# Side-chain replacements in a minibinder against Protofrankia profilin

The target was profilin from Protofrankia, and the binder was a 65-residue miniprotein.

Target sequence: MGGIQAGRRLTPHPIGHNGGTWAASAGFPLREGEGLRIVRLFNDPSGVFTSSVTVDGTTYAGIKGDSQSIYGKKGSSGVILAKTAQTVLVGVYDEGQQPGTAALVVENLAECLREQAY

Starting design: RRFVFKASSAENFEEVKRIVLEFLKEEEEESSSDEKPSLYLFLFMPVNIGKKEVFLFLSFPIQSR

This is the structural model for those sequences.
Amino acid sequence: MGGIQAGRRLTPHPIGHNGGTWAASAGFPLREGEGLRIVRLFNDPSGVFTSSVTVDGTTYAGIKGDSQSIYGKKGSSGVILAKTAQTVLVGVYDEGQQPGTAALVVENLAECLREQAY
Amino acid sequence: RRFVFKASSAENFEEVKRIVLEFLKEEEEESSSDEKPSLYLFLFMPVNIGKKEVFLFLSFPIQSR
């Protein structure tokens, strides 16, 4: 009982085979269209400077990005997106976390996965 | 031009889960502060299960100690 970590869970979420839309169910952190927009930003990272990143309905101003990492900020809150060969990582932080520390967690995990070919 | 997520297997997802859990164990040992969760990390991975492509995800609130 005391050893269970509440935030670690597997939630299957079916996606349509016709477009890669990341439709949301209860507990899924992305709303309709947000996943596709994220994919488009990774395919053309220059768009981060002229558009925004939206995660679970919250819009972050794009501050930098390339084909593997995208950063957005809204006041003291922010988001770090990292793409690997088989995954997308999304880190969301608020004022209780230093942005550099949050970025290191996300980027280090992404690199860990890449080293294993994920 | 499209970002191509080649869907993987359930076995690969279990290995990704193992890697993430081990990483999080090390991250907890490196924490220098005892704070409430202020970083939420989500991982998304497309996986084939039978004929369906599903988008599996994990969520990791970083816990205060």

All structures and changes in binding described here were predicted by computation, and none was checked by measurement.

In the starting model, the binder's first strand paired through its backbone with target Val88, Val90 and Val92. Its helix lay against target Val105, Leu109, Leu113 and Tyr118, while its second strand reached target Leu10, Trp22, Phe28 and Pro29. Each mutant was compared with the parent sequence, meaning the best design up to that point. Residues belong to the binder unless assigned to the target.

## Leu39Ile and Met45Arg

Taken as a whole, the Leu39Ile/Met45Arg mutant was predicted to bind less tightly than the parent sequence. On the first strand, Leu39 had nestled among target Gly91, Val92, Tyr93, Ala102 and Val105; isoleucine kept only Ala102 and added Gln97. Arg45 hydrogen-bonded to target Gln86 but gave up methionine's contact with Thr87. The binder shifted, and lost packing may have outweighed the new bond.

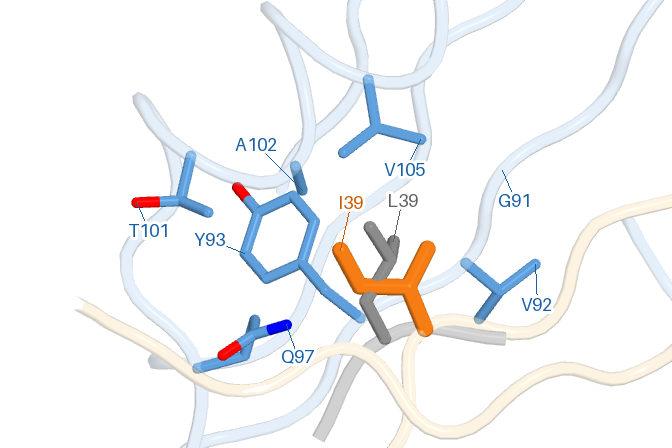
Leu39Ile near target Tyr93, Ala102 and Val105, with the old side chain gray, the new one orange and target residues blue. The close-ups each come from a single predicted structure, whose polar contacts are dashed; some don't hold up in repeat predictions, and the text doesn't count them.

## Phe44Trp and Glu53Ile

Phe44Trp with Glu53Ile left predicted binding about the same. Tryptophan kept phenylalanine's contacts with target Trp22, Leu30, Val88 and Val90 and reached Gly35 and Ile38 as well. Ile53, on the second strand, only grazed the target. The hydrophobic patch evidently accommodated a larger ring, with a shift in pose, but the extra contacts brought no net gain.

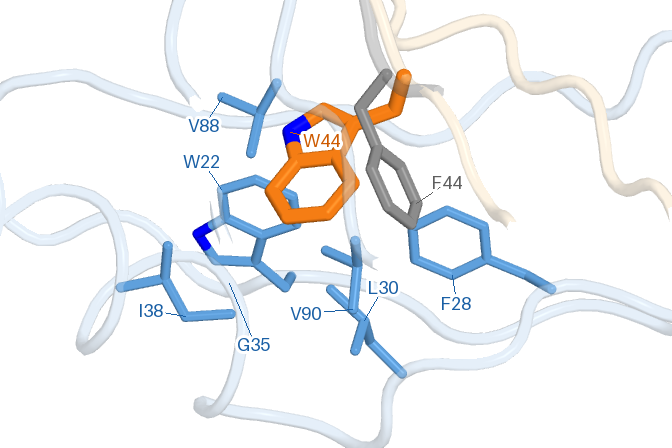
Phe44Trp with target Trp22, Leu30, Ile38 and Val88.

## Phe3Glu, Ser38Ile, Met45Leu and Ser59Glu

The combination of Phe3Glu, Ser38Ile, Met45Leu and Ser59Glu worsened computed binding. Glu3 lost the ring's contact with target Val39, Ile38 lost serine's hydrogen bonds to target Asp94 and Gly96, and Leu45 no longer touched target Gln86. Glu59 gained a salt bridge to target Arg9 and a backbone bond to Gly7, apparently too little to compensate.

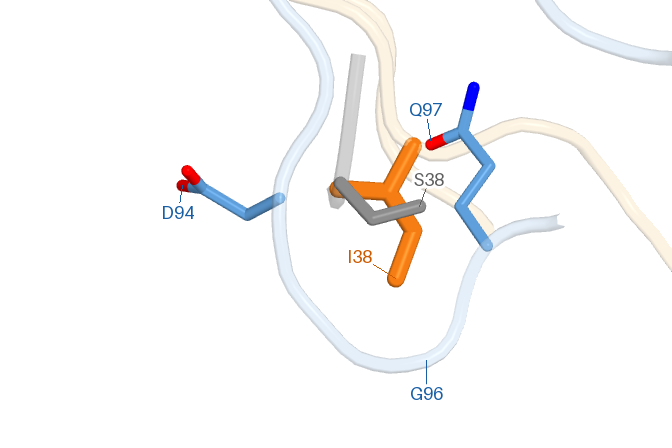
Ser38Ile beside target Asp94, Gly96 and Gln97.

## Leu24Phe and Phe44His

Swapped into the parent sequence, Leu24Phe and Phe44His impaired predicted binding. Phe24 gave the helix new contacts with target Val105 and Leu109. His44 kept target Trp22 and picked up Phe28, but its side chain left Leu30, Val88 and Val90. A more polar ring probably suited those aliphatic residues poorly.

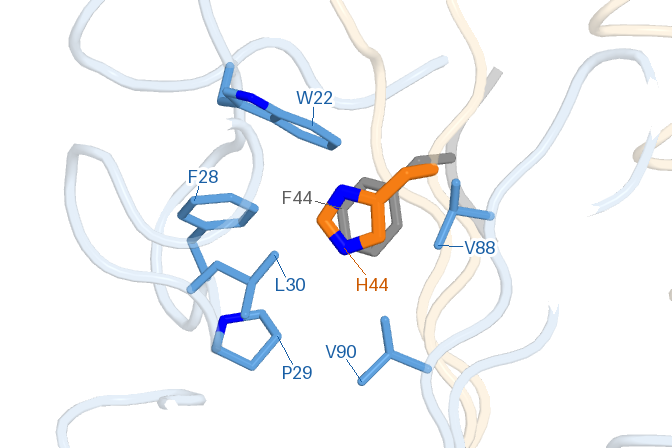
Phe44His among target Trp22, Phe28, Leu30 and Val90.

## Val16Phe and Leu43Arg

Carrying Val16Phe and Leu43Arg, the modelled complex appeared far less stable, and the binder could not be placed reliably. Val16 on the helix had touched target Thr87, Leu113 and Tyr118, and Leu43 on the strand had touched target Thr87 and Leu89. Added bulk, a buried charge or both may have disrupted this shared patch.

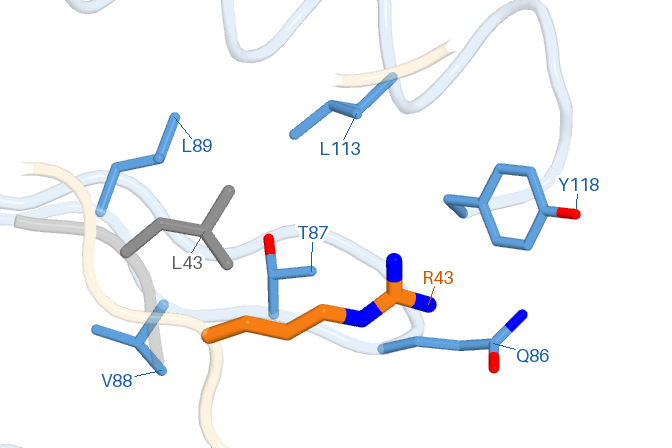
Leu43Arg laid onto the parent's pose, near target Thr87, Leu89 and Leu113.

## Ser38Ile and Phe55Leu

In a word, the prediction for Ser38Ile with Phe55Leu was neutral. Ile38 still touched target Gln97 but lacked serine's bonds to Asp94 and Gly96, suggesting that these were dispensable. As the pose shifted, position 55 on the second strand traded target Trp22 for Ile15, one hydrophobic partner for another.

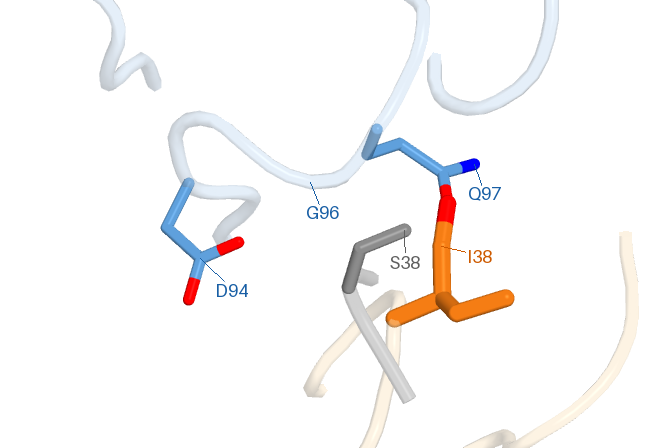
Ser38Ile alongside target Asp94, Gly96 and Gln97.

## Glu15Ile, Val16Asp, Glu28Asp and Leu56Met

Taken together, Glu15Ile, Val16Asp, Glu28Asp and Leu56Met were expected to weaken binding greatly, and no dependable pose emerged. Glu15 and Val16 had both met target Tyr118, Leu56 had met target Leu10, and Glu28 had been peripheral. Aspartate facing target Leu113 was a plausible cause, since burying a carboxylate is costly, but it was not tested alone.

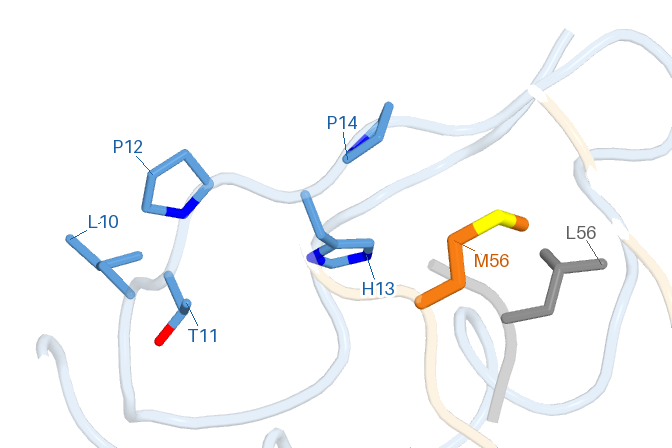
Leu56Met near target Leu10, Pro12 and His13.

## Phe42Ile and Leu58Lys

Phe42Ile with Leu58Lys made little difference to predicted binding. Ile42 preserved the contact with target Pro29 and the backbone pairing with Val90, and added Leu30, so a ring seemed unnecessary here. Position 58 only brushed the target as either residue.

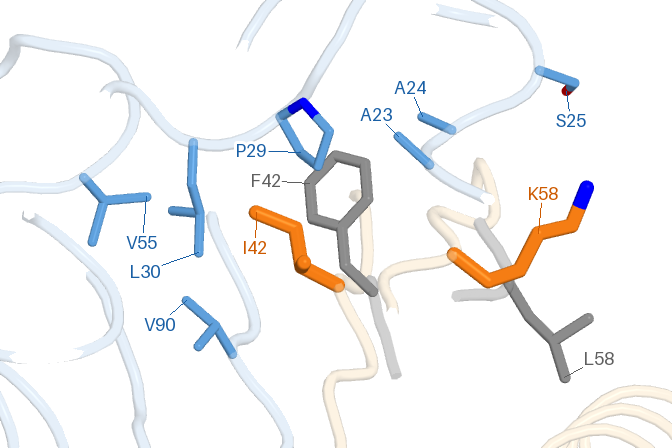
Phe42Ile and Leu58Lys with target Ser25, Pro29, Leu30 and Val90.

## Arg1Lys, Val20Leu, Phe44Asp and Phe60Ala

The set of Arg1Lys, Val20Leu, Phe44Asp and Phe60Ala worsened computed binding sharply, leaving the binder's position uncertain. Arg1 and Phe60 had made little or no target contact, and Val20 had rested on target Leu109. Asp44 put a charge where a ring had covered target Leu30, Val88 and Val90. That was the likeliest problem, though the other replacements could have contributed.

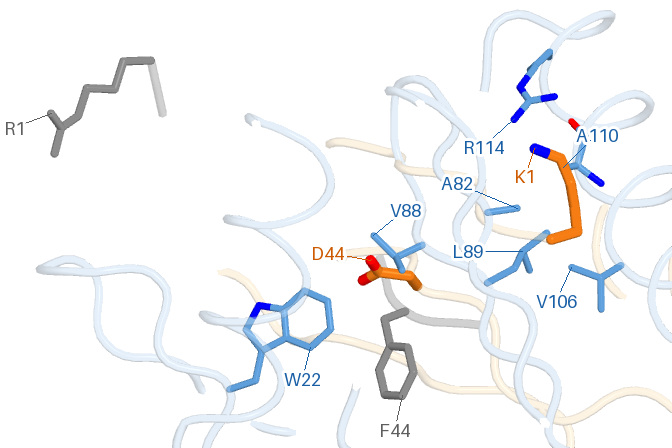
Phe44Asp and Arg1Lys laid onto the parent's pose, with target Trp22, Val88 and Leu89.

## Phe42Ile and Phe44Ile

Introduced into the parent sequence, Phe42Ile and Phe44Ile boosted predicted binding. Ile42 again added target Leu30. Ile44 left target Trp22 and Val90, kept Leu30 and Val88, and gained Ile38. Both backbone pairings survived, and Leu41 now met target Leu89. Beta-branched residues favor strands and may have fitted more snugly than the rings. Phe42Ile had been neutral beside Leu58Lys, which pointed to Ile44 or the pair. Both were carried forward.

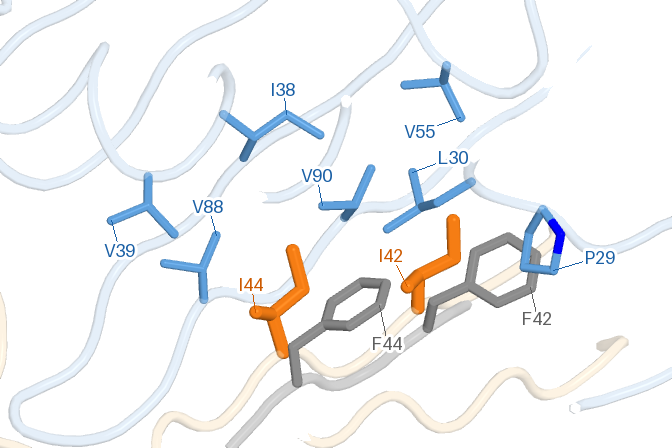
Phe44Ile and Phe42Ile against target Pro29, Leu30, Ile38 and Val88.

## Leu24Glu and Phe55Leu

With Leu24Glu and Phe55Leu, the modelled complex appeared more stable. Position 24 made no lasting target contact either way. In the new parent, Phe55 lay against target Leu36 and Val39; leucine kept both and added Ile15 and Gly35. Phe55Leu had been neutral beside Ser38Ile, so any benefit may have depended on its new neighbors, and Glu24 could also have contributed. This mutant became the parent sequence.

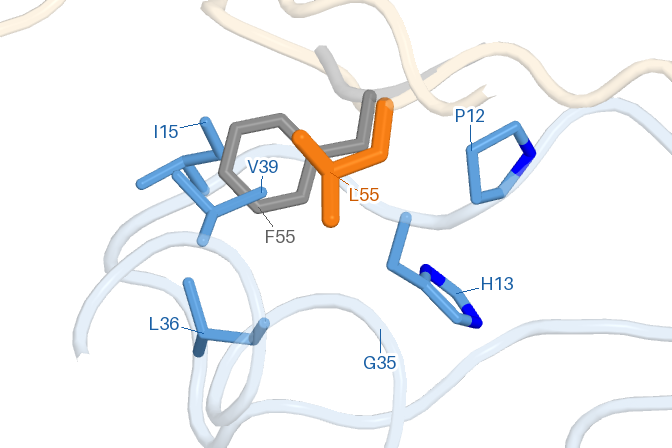
Phe55Leu with target Ile15, Gly35, Leu36 and Val39.

## Ile44Phe and Glu53Leu

The computed verdict on Ile44Phe with Glu53Leu was, in short, worse. The restored ring touched more of the target, adding Leu30, Gly35 and Val88 to Ile38 and Val39. However, the pose shifted, Leu53 lost glutamate's contact and backbone bond with target Ile15, and Leu55 lost that residue too. Loosening of the second strand may have outweighed the ring's gains.

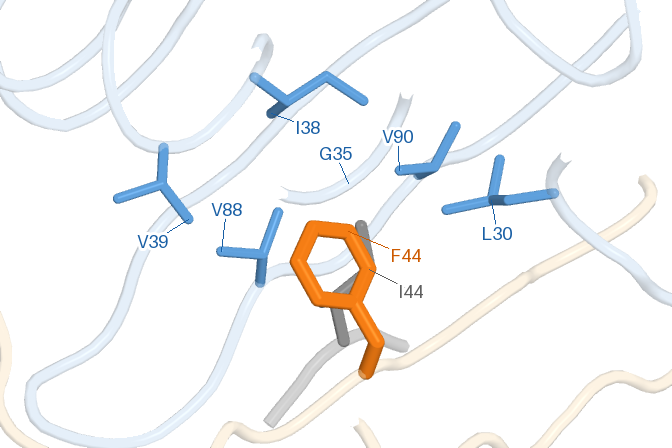
Ile44Phe among target Leu30, Gly35, Ile38 and Val39.

## Ser38Ile and Phe57Ile

As a pair, Ser38Ile and Phe57Ile were expected to bind about as tightly as the parent sequence. Ile38 touched target Gln97 without serine's hydrogen bond. On the second strand, Ile57 kept target Phe28 and Leu30, exchanged Gly35 for Ile15, and formed a backbone bond with His13. Gains and losses seemed to balance.

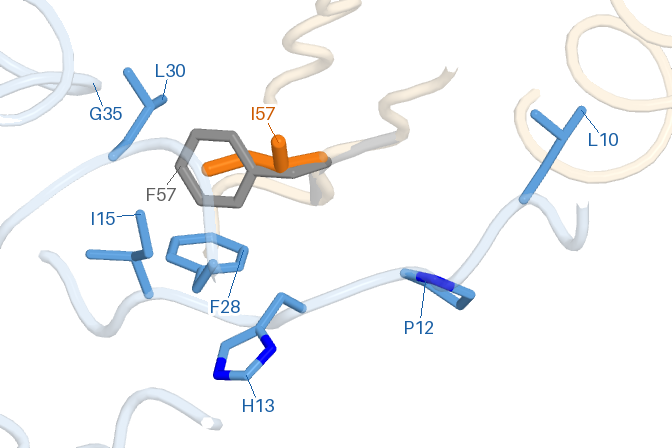
Phe57Ile near target His13, Ile15, Phe28 and Leu30.

## Ala10Leu, Glu11Arg, Glu24Ile and Phe57Ile

Ala10Leu, Glu11Arg, Glu24Ile and Phe57Ile together helped predicted binding. The three helix positions had no persistent target contacts before or after, and Ile57 kept target Leu30 while losing Phe28 and Gly35. The binder shifted: Asn12 moved its hydrogen bond from target Tyr118 to Gln86, Leu41 gained target Leu109, and Ile44 gained target Leu30. The replaced residues' own contacts did not explain the improvement. All four were carried forward.

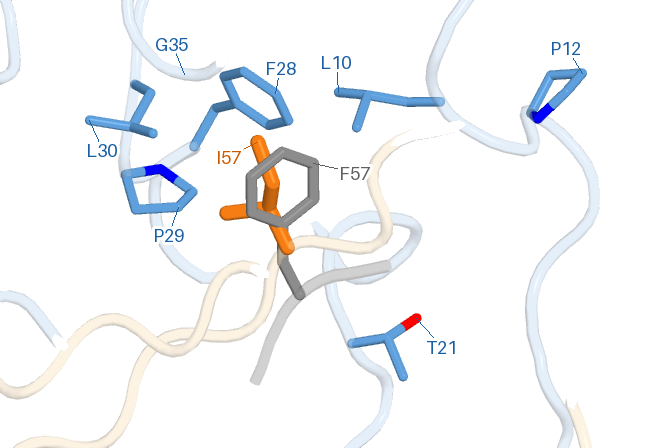
Phe57Ile with target Phe28, Pro29, Leu30 and Gly35.

## Arg2Val and Tyr40Arg

The Arg2Val/Tyr40Arg mutant left computed binding essentially unchanged. Arg40 kept the backbone pairing with target Val92 and added contact with Pro29 and a salt bridge to Asp56. Val2 lost arginine's faint contacts, while Phe3 and Val4 slipped off target Leu36, Val39 and Phe42, perhaps cancelling the gain.

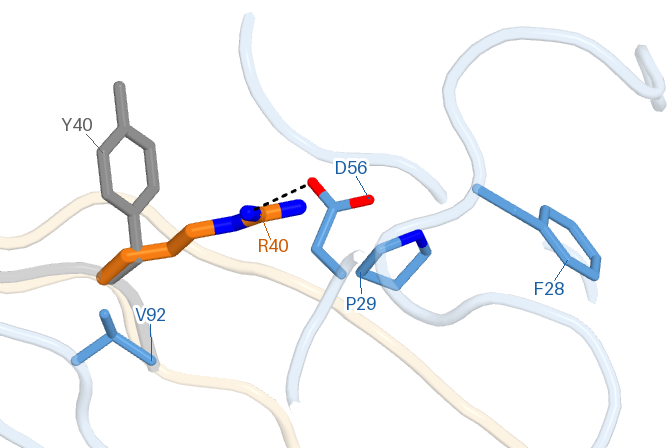
Tyr40Arg with target Pro29, Asp56 and Val92.

## Lys6Leu and Pro37Lys

Placed in the parent sequence, Lys6Leu and Pro37Lys impaired predicted binding. Neither loop position had held the target, and afterwards Lys37 only skimmed target Asp94. The pose shifted, and Phe3 and Val4 again lost their contacts. The effect was probably indirect, perhaps through a looser loop once proline was gone.

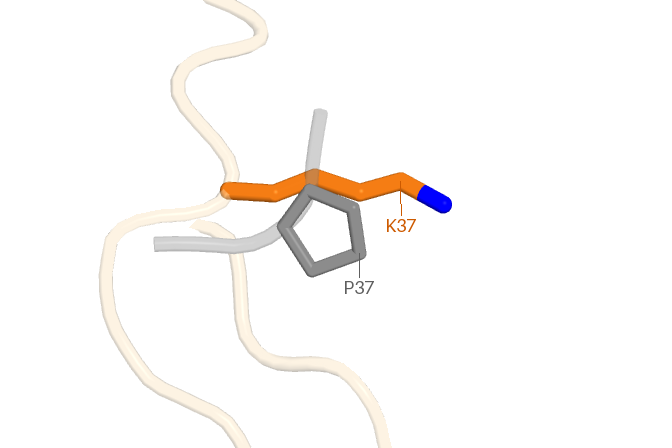
Pro37Lys, with no target residue close enough to be drawn.

## Val20Ile and Glu27Val

Carrying Val20Ile and Glu27Val, the modelled complex appeared about as stable as before. Ile20 met target Leu109 just as valine had, so the extra methyl group found no new partner. Val27, also on the helix, gave up only a marginal contact with target Val105.

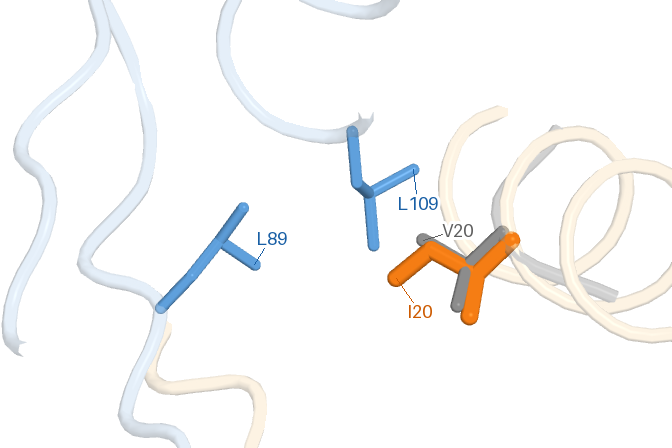
Val20Ile beside target Leu89 and Leu109.

## Glu15Ser and Ile42Arg

For Glu15Ser with Ile42Arg, the prediction came down to neutral. Ser15 still touched target Tyr118. Arg42 kept target Leu30 and the backbone bond to Val90, hydrogen-bonded to the backbone of Phe28 and Pro29, and formed a salt bridge with Asp56. These polar partners probably made the charge tolerable, though Phe3 and Val4 lost their contacts as the pose shifted.

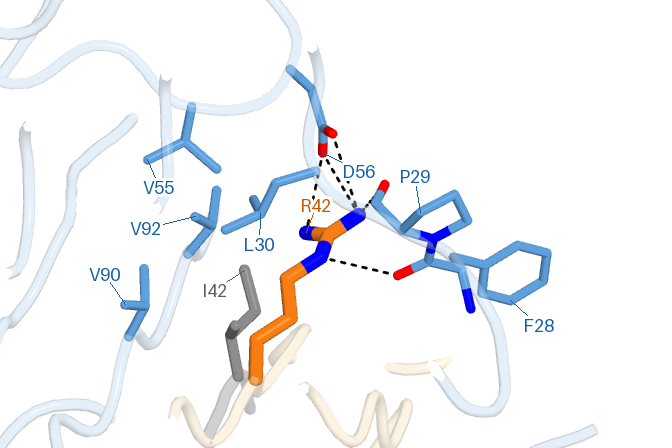
Ile42Arg with target Phe28, Pro29, Leu30 and Asp56.

## Arg2Glu and Glu15Lys

Taken together, Arg2Glu and Glu15Lys were predicted to bind about as well as the parent sequence. Glu2 replaced arginine's glancing contacts with a backbone hydrogen bond to target Asn43, and Lys15 lay against target Tyr118 as glutamate had. Neither site seemed to need a particular charge, although the two reversals could have offset each other.

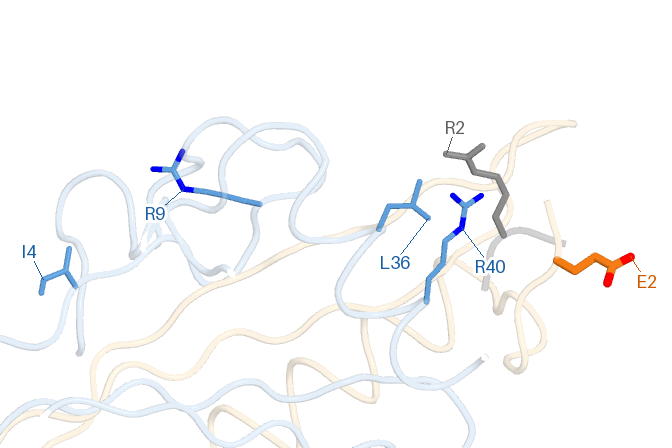
Arg2Glu near target Arg9, Leu36 and Arg40.

## The final design

The best design overall carried Ala10Leu, Glu11Arg, Leu24Ile, Phe42Ile, Phe44Ile, Phe55Leu and Phe57Ile. It was predicted to bind far better than the starting design, with a confidently modelled interface.

Final design: RRFVFKASSLRNFEEVKRIVLEFIKEEEEESSSDEKPSLYLILIMPVNIGKKEVLLILSFPIQSR

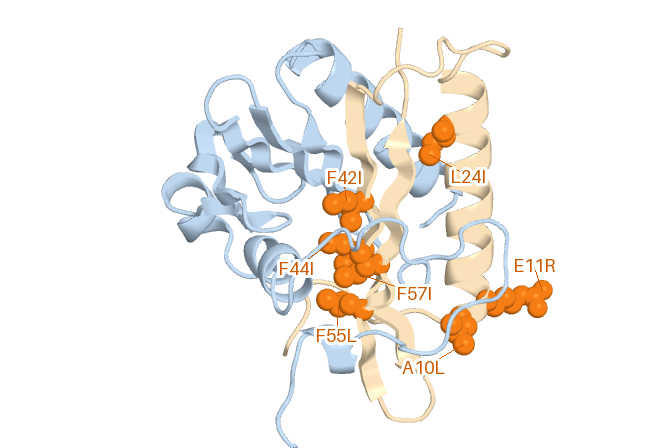
The whole final complex, with the target pale blue, the binder pale orange and side chains that differ from the start as orange spheres.

## What this target wanted from a binder

The predictions favored a strand paired through positions 40, 42 and 44 with target Val92, Val90 and Val88, with hydrophobic side chains on both faces. On one face, Leu39, Leu41 and Leu43 joined helix residues Val16, Ile19, Val20 and Phe23 to cover target Leu89, Val105, Leu109, Leu113 and Tyr118. On the other, Ile42, Ile44, Leu55 and Ile57 covered the patch around target Leu30, Leu36, Ile38 and Val39, where medium aliphatic residues did better collectively than the original phenylalanines. Phe3, Val4 and Phe5 extended the hydrophobic contact, while Ser8 and Asn12 hydrogen-bonded to target Gln86.

Charge was tolerated at positions 2 and 15, and as arginine at 40 or 42, within reach of target Asp56, but these added no net predicted benefit. The predictions argued against polar or charged residues at 44, arginine at 43, and a ring or charge at 16, and less strongly against disturbing Phe3, Pro37, Leu39 or Met45. Every mutant combined several replacements, so these preferences remained inferences.